# Nanobody variants against a bacterial rhodanese-related sulfurtransferase

Target, a bacterial rhodanese-related sulfurtransferase (possibly a single domain): MQLIEWMQEWVAKNCNGDWEHNQNFTITTIDNPGWSITVNLVDTDLEEKLFTTIDYDKSETDWYYCRVKNGRFEADGGVRNLVDMIHVFIKWAES

Starting nanobody: QVQLQESGGGLVQTGGSLRLSCKASGRTSDILEMAWSRQAPGKQREFVASIYTTLGTTYYSGSVKGRFTVSRDNAKETVYLQMNDLKPEDSAVYYCAAKVISATEVETGVAEYWGRGTQVTVSS

Computed backbone of the complex, before any changes:
Amino acid sequence: MQLIEWMQEWVAKNCNGDWEHNQNFTITTIDNPGWSITVNLVDTDLEEKLFTTIDYDKSETDWYYCRVKNGRFEADGGVRNLVDMIHVFIKWAES
Amino acid sequence: QVQLQESGGGLVQTGGSLRLSCKASGRTSDILEMAWSRQAPGKQREFVASIYTTLGTTYYSGSVKGRFTVSRDNAKETVYLQMNDLKPEDSAVYYCAAKVISATEVETGVAEYWGRGTQVTVSS
Repeated sequence: MQLIEWMQEWVAKNCNGDWEHNQNFTITTIDNPGWSITVNLVDTDLEEKLFTTIDYDKSETDWYYCRVKNGRFEADGGVRNLVDMIHVFIKWAES
Repeated sequence: QVQLQESGGGLVQTGGSLRLSCKASGRTSDILEMAWSRQAPGKQREFVASIYTTLGTTYYSGSVKGRFTVSRDNAKETVYLQMNDLKPEDSAVYYCAAKVISATEVETGVAEYWGRGTQVTVSS
């Protein structure tokens, strides 16, 4: 799948001997229900890149909230919104 | 901010093919995802297929996977739905939709835009 390959290559390019020693790209389920994504941006090419917070809330099952705070990309979303949040990250990273 | 125009619907026999088009205009550079949904009489609208503008990644509902193909022509801002091996249960109004990310400091959301729909009728 292209999405998984993109994530793999992005993580791989940021491995520099230091960055990869933490939980720097985390995808988990959350008790809402839904998904949470956290990406450590420190020592990456995204560290200083501006991100406009996204607050999308269509329904209890179709929502996501994406922001950059404290050197981290953070996204939370509904059970069917994991793919949306990853594509938000990609669109930002490549903009 | 984004307008969508579907075309290509019609009447076709079981086993036949149709290709739907959806042309996007306006602020198309902000589109994250374009999708096809359909609604048959007396049923709720259901997801059919989608394509993301980031990687061209496509997704399909189980009922159409292997028979339908979604694609995008970036130069024309047009998304296509190639529908093969059509069945009577594929009869519906097909809608094009776009999810658009606001990219300004004062706008922090996603907007959905919908077309008017195009009728597909599959005869037995």

The site spanned a helical patch of the target (Q2, L3, W6 and several residues from V83 to E94) and a run of loop and strand (T52 to Y64). The binder's CDR1 and CDR2 lay against the helices, and its CDR3 against the strands. Residues are numbered sequentially along each chain, not by an antibody scheme.

All structures were modelled, and every outcome is a prediction drawn from the modelled interface rather than a measurement. Each variant was built from and compared with the best design so far, the incumbent. Residues belong to the binder unless marked as the target's.

## L55->V and A103->G

In CDR2, L55 packed against target L3, W6 and I90, while A103 in CDR3 grazed target T52. The variant underperformed the starting design in silico and was dropped. V55 lost target I90, and G103 made no steady contact. Valine may have been too short to span this hydrophobic patch.

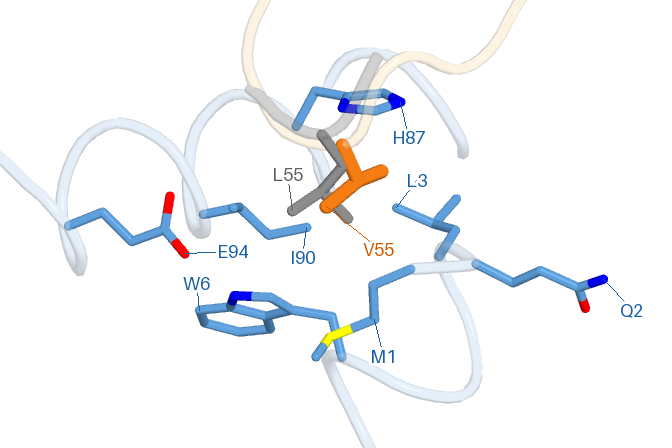
L55->V near target L3, W6 and I90, with the old side chain gray, the new one orange and target residues blue. Throughout, dashed lines are the polar contacts of just the one model drawn; the description keeps to bonds found in a majority of the models.

## E33->L and Y52->F

E33 in CDR1 sat close to the like charge of target D84. Y52 in CDR2 hydrogen-bonded to that aspartate and packed on target V83 and H87. In silico the variant ran about level with the incumbent, which stayed. F52 packed on all three but lacked the hydrogen bond, and L33 only brushed target D84. Relief of repulsion may have offset the lost bond.

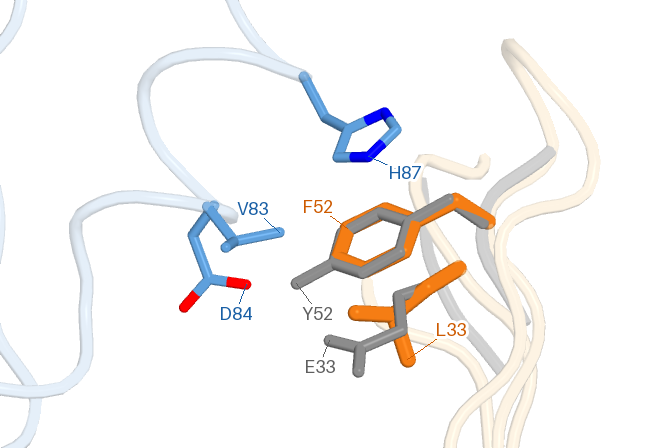
Y52->F and E33->L beside target V83, D84 and H87.

## T53->W and K99->N

T53 in CDR2 lightly touched target K91, and K99 in CDR3 skimmed target Y56, D62 and D84. This variant underperformed by a wide margin in silico. It had no reliable pose to inspect, but tryptophan could have crowded CDR2, or the acidic surroundings could have suited asparagine poorly.

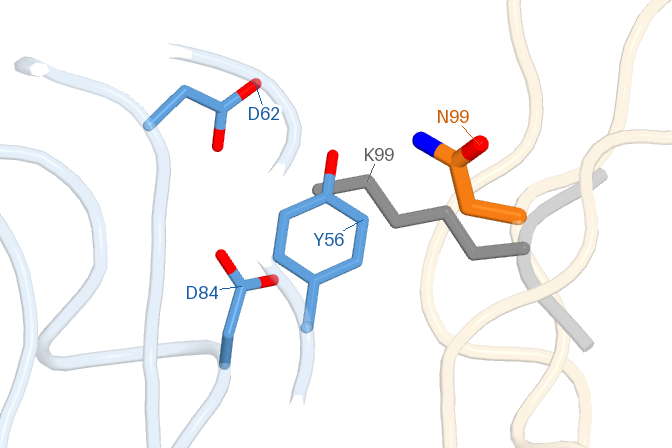
K99->N with target Y56, D62 and D84.

## I31->F and T57->D

I31 in CDR1 had marginal contact with target K91, as did T57 in CDR2 with target H87. The pair outperformed the incumbent in silico, and both changes were carried forward. D57 hydrogen-bonded to target H87, a natural partner for a carboxylate. F31 bonded to target K91 through its backbone, so its ring may have helped by positioning the loop.

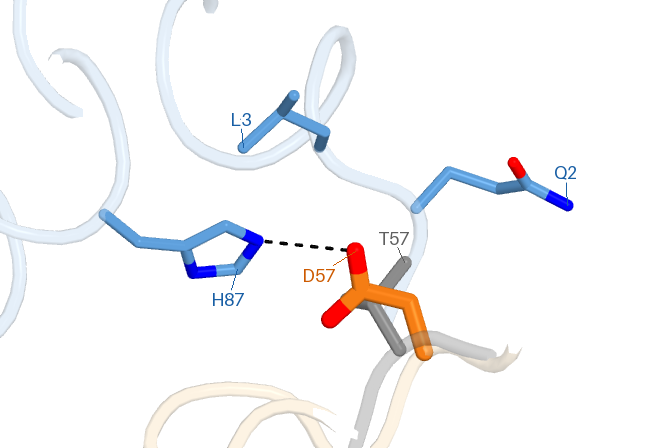
T57->D near target Q2, L3 and H87.

## L55->G and G109->R

L55 now lay against target L3, W6, H87 and I90, and G109 in CDR3 grazed target I54 and D55. The variant underperformed heavily in silico and could not be placed with confidence. Glycine presumably left the hydrophobic patch uncovered, while arginine may have restricted a flexible point in CDR3.

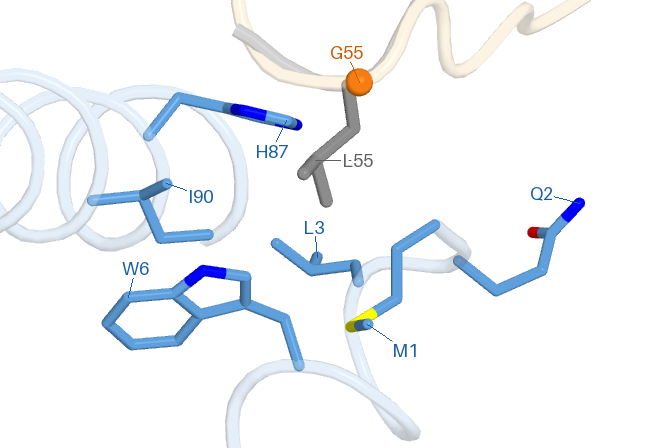
L55->G with target L3, W6, H87 and I90.

## D30->Y and Y59->S

D30 in CDR1 just reached target K91, and Y59 in CDR2 rested on target V83. In silico the result was a large underperformance. No dependable pose emerged. Losing the ring over the target's valine, or the acid near its lysine, could have been responsible.

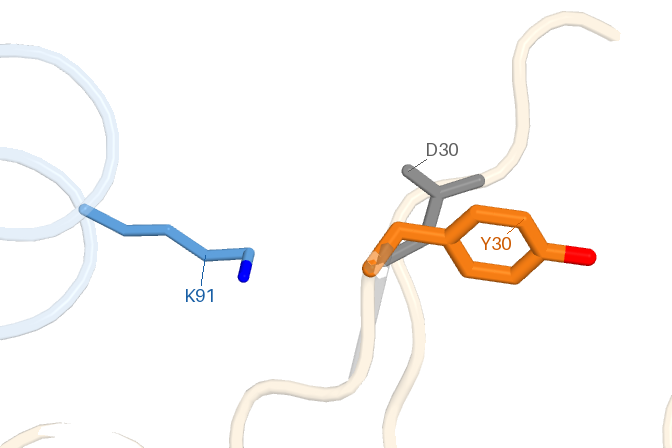
D30->Y near target K91, with the variant laid onto the earlier design's pose.

## A103->I and E112->P

Within CDR3, A103 packed on target T52 and E112 formed a salt bridge with target K58. The variant roughly matched the incumbent in silico and was not kept. I103 made a backbone hydrogen bond to target T52 and packed on target K91 and W92, while P112 gave up the salt bridge. Gain and loss may have cancelled.

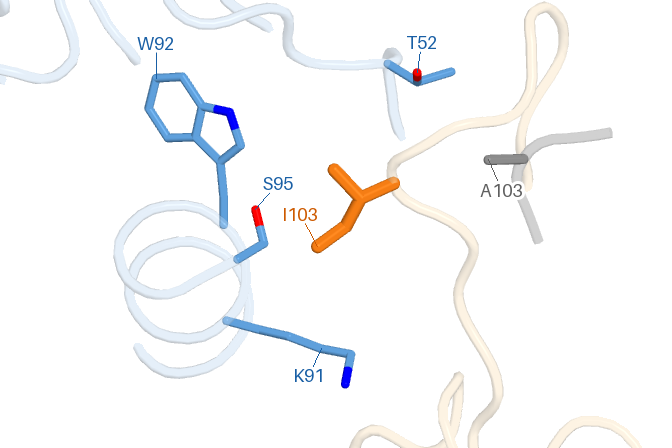
A103->I with target T52, K91 and W92, the old binder laid onto the new pose.

## K99->N and A103->V

In this incumbent, K99 packed on target Y56 and formed salt bridges with target D62 and D84, and A103 lay against target T52. The variant severely underperformed in silico, leaving no trustworthy pose. Asparagine at 99 had now appeared in both this and an earlier steep decline, and position 103 had tolerated isoleucine, so N99 was the likelier cause. It may have been too small to engage the target's tyrosine.

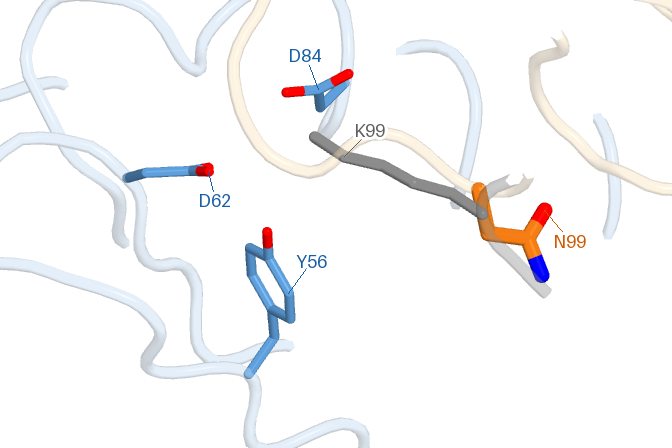
K99->N near target Y56, D62 and D84, with the variant laid onto the earlier design's pose.

## E33->F and K99->H

E33 still faced the like charge of target D84, while K99 contacted target Y56, D62 and D84. Together these changes outperformed the incumbent in silico and were retained. H99 kept target Y56 and hydrogen-bonded to target Y64. F33 only skirted target D84, and Y52 lost its packing on that residue. The lysine's salt bridges were thus dispensable here, perhaps because histidine suited the tyrosines and phenylalanine removed a repulsion.

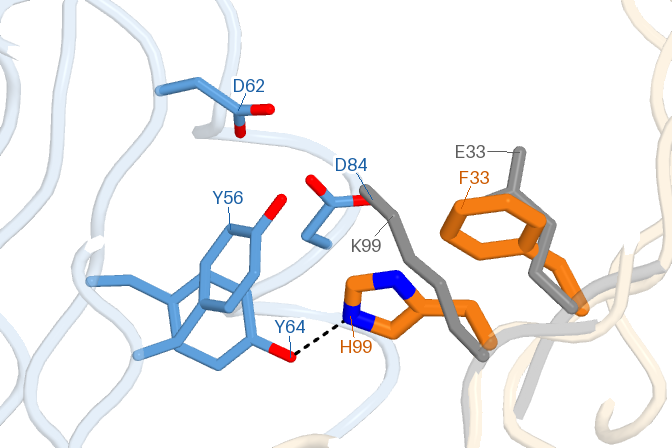
K99->H and E33->F with target Y56, D62, Y64 and D84.

## F31->Y and Y52->M

F31 made a backbone hydrogen bond to target K91. Y52 packed on target V83 and H87 and bonded to target D84. In silico, the variant underperformed sharply. Y31 preserved the backbone bond, but M52 held only target H87. Elsewhere, H99 lost its bond to target Y64 and I101 its packing on target K91. Since phenylalanine had been tolerated at 52, the missing ring was a plausible cause.

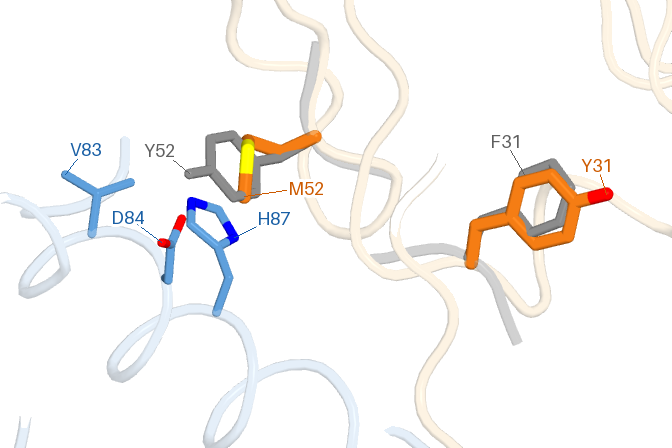
Y52->M and F31->Y, with target V83, D84 and H87.

## Y59->F and G109->R

Y59 covered target V83, and G109 had no steady target contact. The incumbent held, as the variant underperformed in silico. F59 still covered the valine and R109 merely brushed target D55, but H99 lost its bond to target Y64. Arginine may have disturbed CDR3, though a role for the tyrosine hydroxyl could not be excluded.

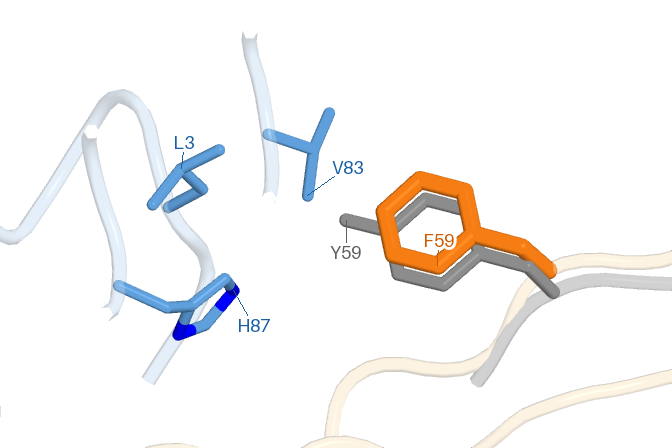
Y59->F beside target L3, V83 and H87.

## L55->F and D57->S

L55 packed on target L3, W6, H87 and I90, and D57 hydrogen-bonded to target H87. This combination underperformed the incumbent by far in silico. F55 added target Q2 and T54 gained packing on target H87, but S57 lost the hydrogen bond and I101 left target K91. The extra packing apparently could not compensate, and the ring itself may have fitted poorly.

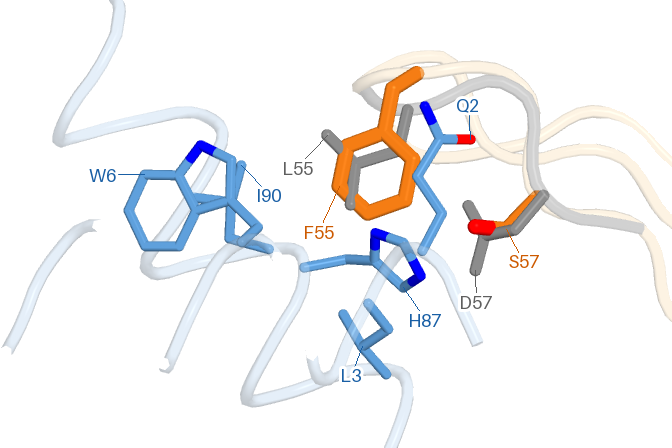
L55->F and D57->S with target Q2, L3, W6, H87 and I90.

## F31->I and L55->F

F31 bonded through its backbone to target K91, and L55 occupied the patch around target W6. The variant underperformed in silico. Restoring isoleucine at 31 removed the backbone bond, while F55 extended to target M1 and Q2. Again, broader contact at 55 brought no net gain, possibly because a rigid ring fitted less well or because CDR1 lost support.

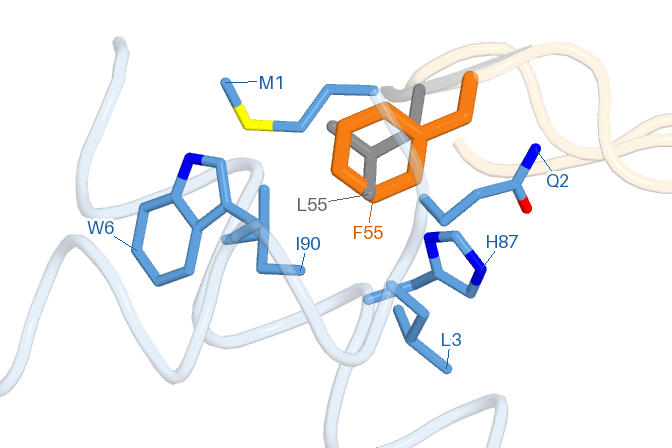
L55->F among target M1, Q2, L3, W6, H87 and I90.

## A103->E and V106->T

In CDR3, A103 now only grazed target T52, and V106 had no steady contact. The variant outperformed the incumbent in silico and replaced it. E103 and T106 were no more engaged than their predecessors. Elsewhere, L32 gained packing on target D84 and T54 on target E94, while the hydrogen bonds from F31 to target K91 and from T54 to target H87 disappeared. These contacts did not clearly explain the gain.

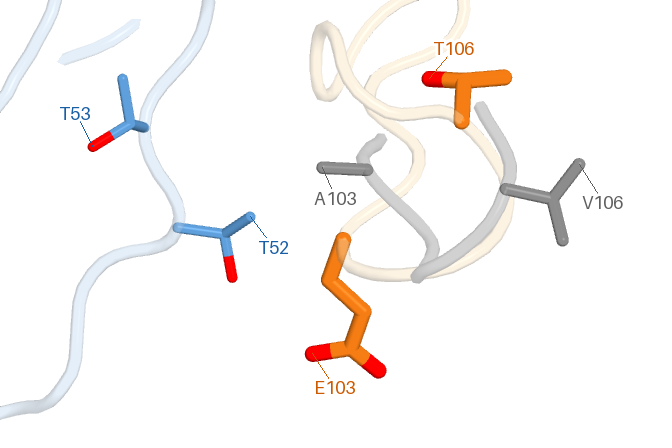
A103->E and V106->T, with target T52 and T53.

## D30->W and F31->Q

Both D30 and F31 lightly touched target K91. A large underperformance followed in silico. W30 packed on target K91 and W92, Q31 stayed marginal, and T54 regained its bond to target H87. However, S29 lost its backbone bond to target K91, and T54 and T108 lost packing on target E94 and D55, respectively. Reshaping CDR1 may have shifted the whole binder.

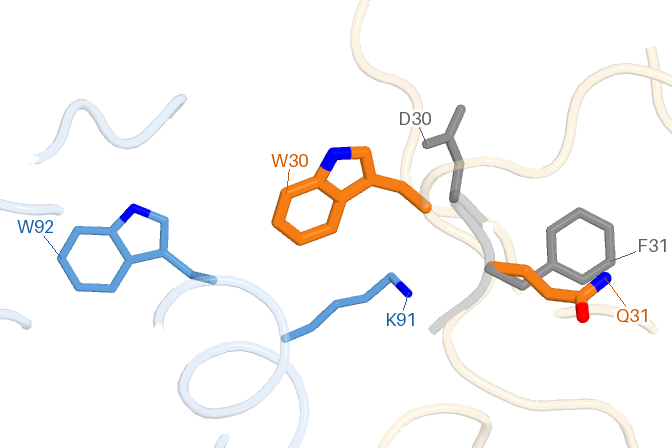
D30->W and F31->Q near target K91 and W92.

## H99->I and T108->D

H99 packed on target Y56 and Y64 and hydrogen-bonded to the latter. T108 in CDR3 packed on target D55 and shared a backbone hydrogen bond with it. In silico, this variant underperformed the incumbent. I99 kept only target Y56, and D108 retained its contacts but set a like charge beside target D55. Other contacts were gained and lost around the interface, but the repulsion and the loss of target Y64 were plausible costs.

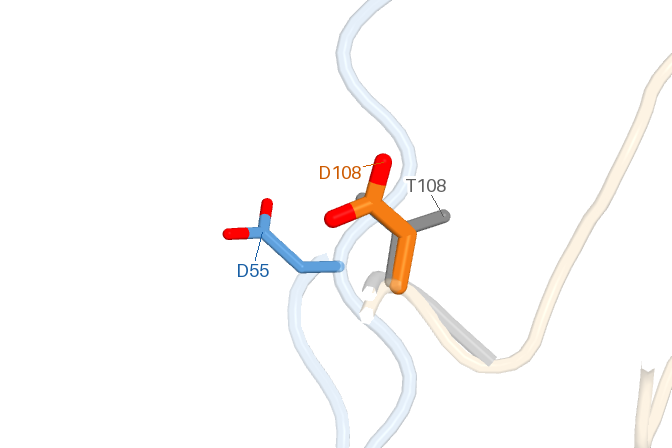
T108->D beside target D55.

## D30->E and L55->V

D30 skimmed target K91. L55 made a backbone bond to target Q2 and packed on target Q2, L3, W6, H87 and I90. The changes underperformed in silico. E30 remained peripheral, while V55 packed only on target Q2 and W6. Amid other shifts, D57 lost its bond to target H87. As before, valine appeared too short for the patch.

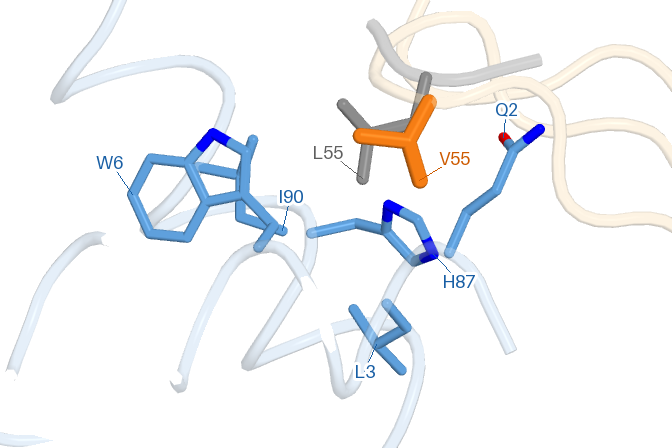
L55->V with target Q2, L3, W6, H87 and I90.

## L32->I and I101->R

L32 in CDR1 packed on target D84, H87 and V88, and I101 in CDR3 on target I54. The variant underperformed drastically in silico and gave no reliable pose. Isoleucine's earlier branch point may have fitted badly against the helix, or arginine may have put charge into a nonpolar contact.

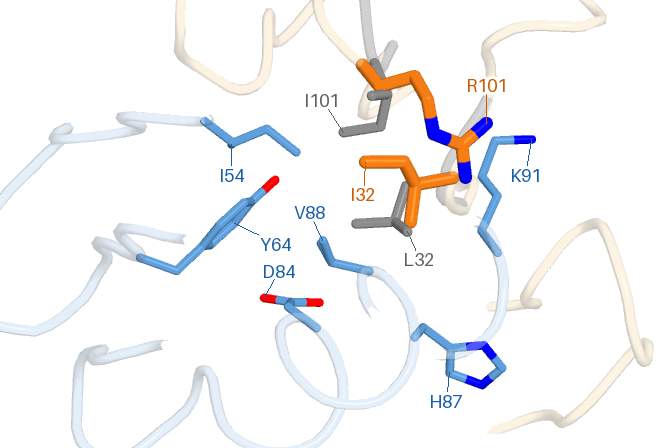
L32->I and I101->R with target I54, D84, H87 and V88, the variant laid onto the earlier design's pose.

## The final design and what the predictions favor

The best design carried I31->F, E33->F, T57->D, K99->H, A103->E and V106->T. It far outperformed the start in silico, with a confidently modelled interface.

Final nanobody: QVQLQESGGGLVQTGGSLRLSCKASGRTSDFLFMAWSRQAPGKQREFVASIYTTLGDTYYSGSVKGRFTVSRDNAKETVYLQMNDLKPEDSAVYYCAAHVISETETETGVAEYWGRGTQVTVSS

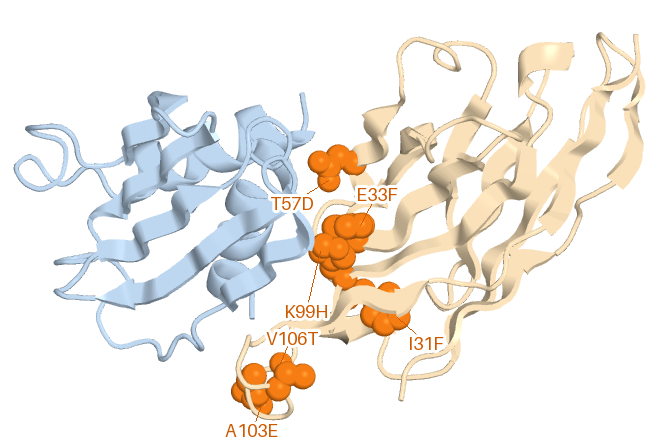
The final complex, with the target pale blue, the binder pale orange and side chains differing from the start as orange spheres.

Changes always came in pairs, so preferences at single positions remain inferences. On the target's helices, the predictions favored leucine at binder position 55, covering target L3, W6, H87 and I90. Every variant with a smaller or aromatic residue there underperformed. They also favored an aromatic ring at 52 against target V83 and H87, tyrosine at 59 over target V83, and aspartate at 57 bonding to target H87. In CDR1, the favored arrangement had L32 against the helix, phenylalanine at 31 and 33, and the S29 backbone bonded to target K91.

Along the target's strands, the predictions favored histidine at 99 against target Y56 and Y64, nonpolar I101 and V110 near target I54, and uncharged T108 pairing backbones with target D55. The salt bridge from E112 to target K58 persisted, though a variant without it held level. E103 and T106 were favored as a pair, without an evident direct role.

The predictions disfavored variants with asparagine at 99, arginine at 101 or 109, bulky aromatics at 30, or an acid facing target D55. Added contacts were often not enough: variants that reached more of the target at one position while losing hold elsewhere did no better in silico.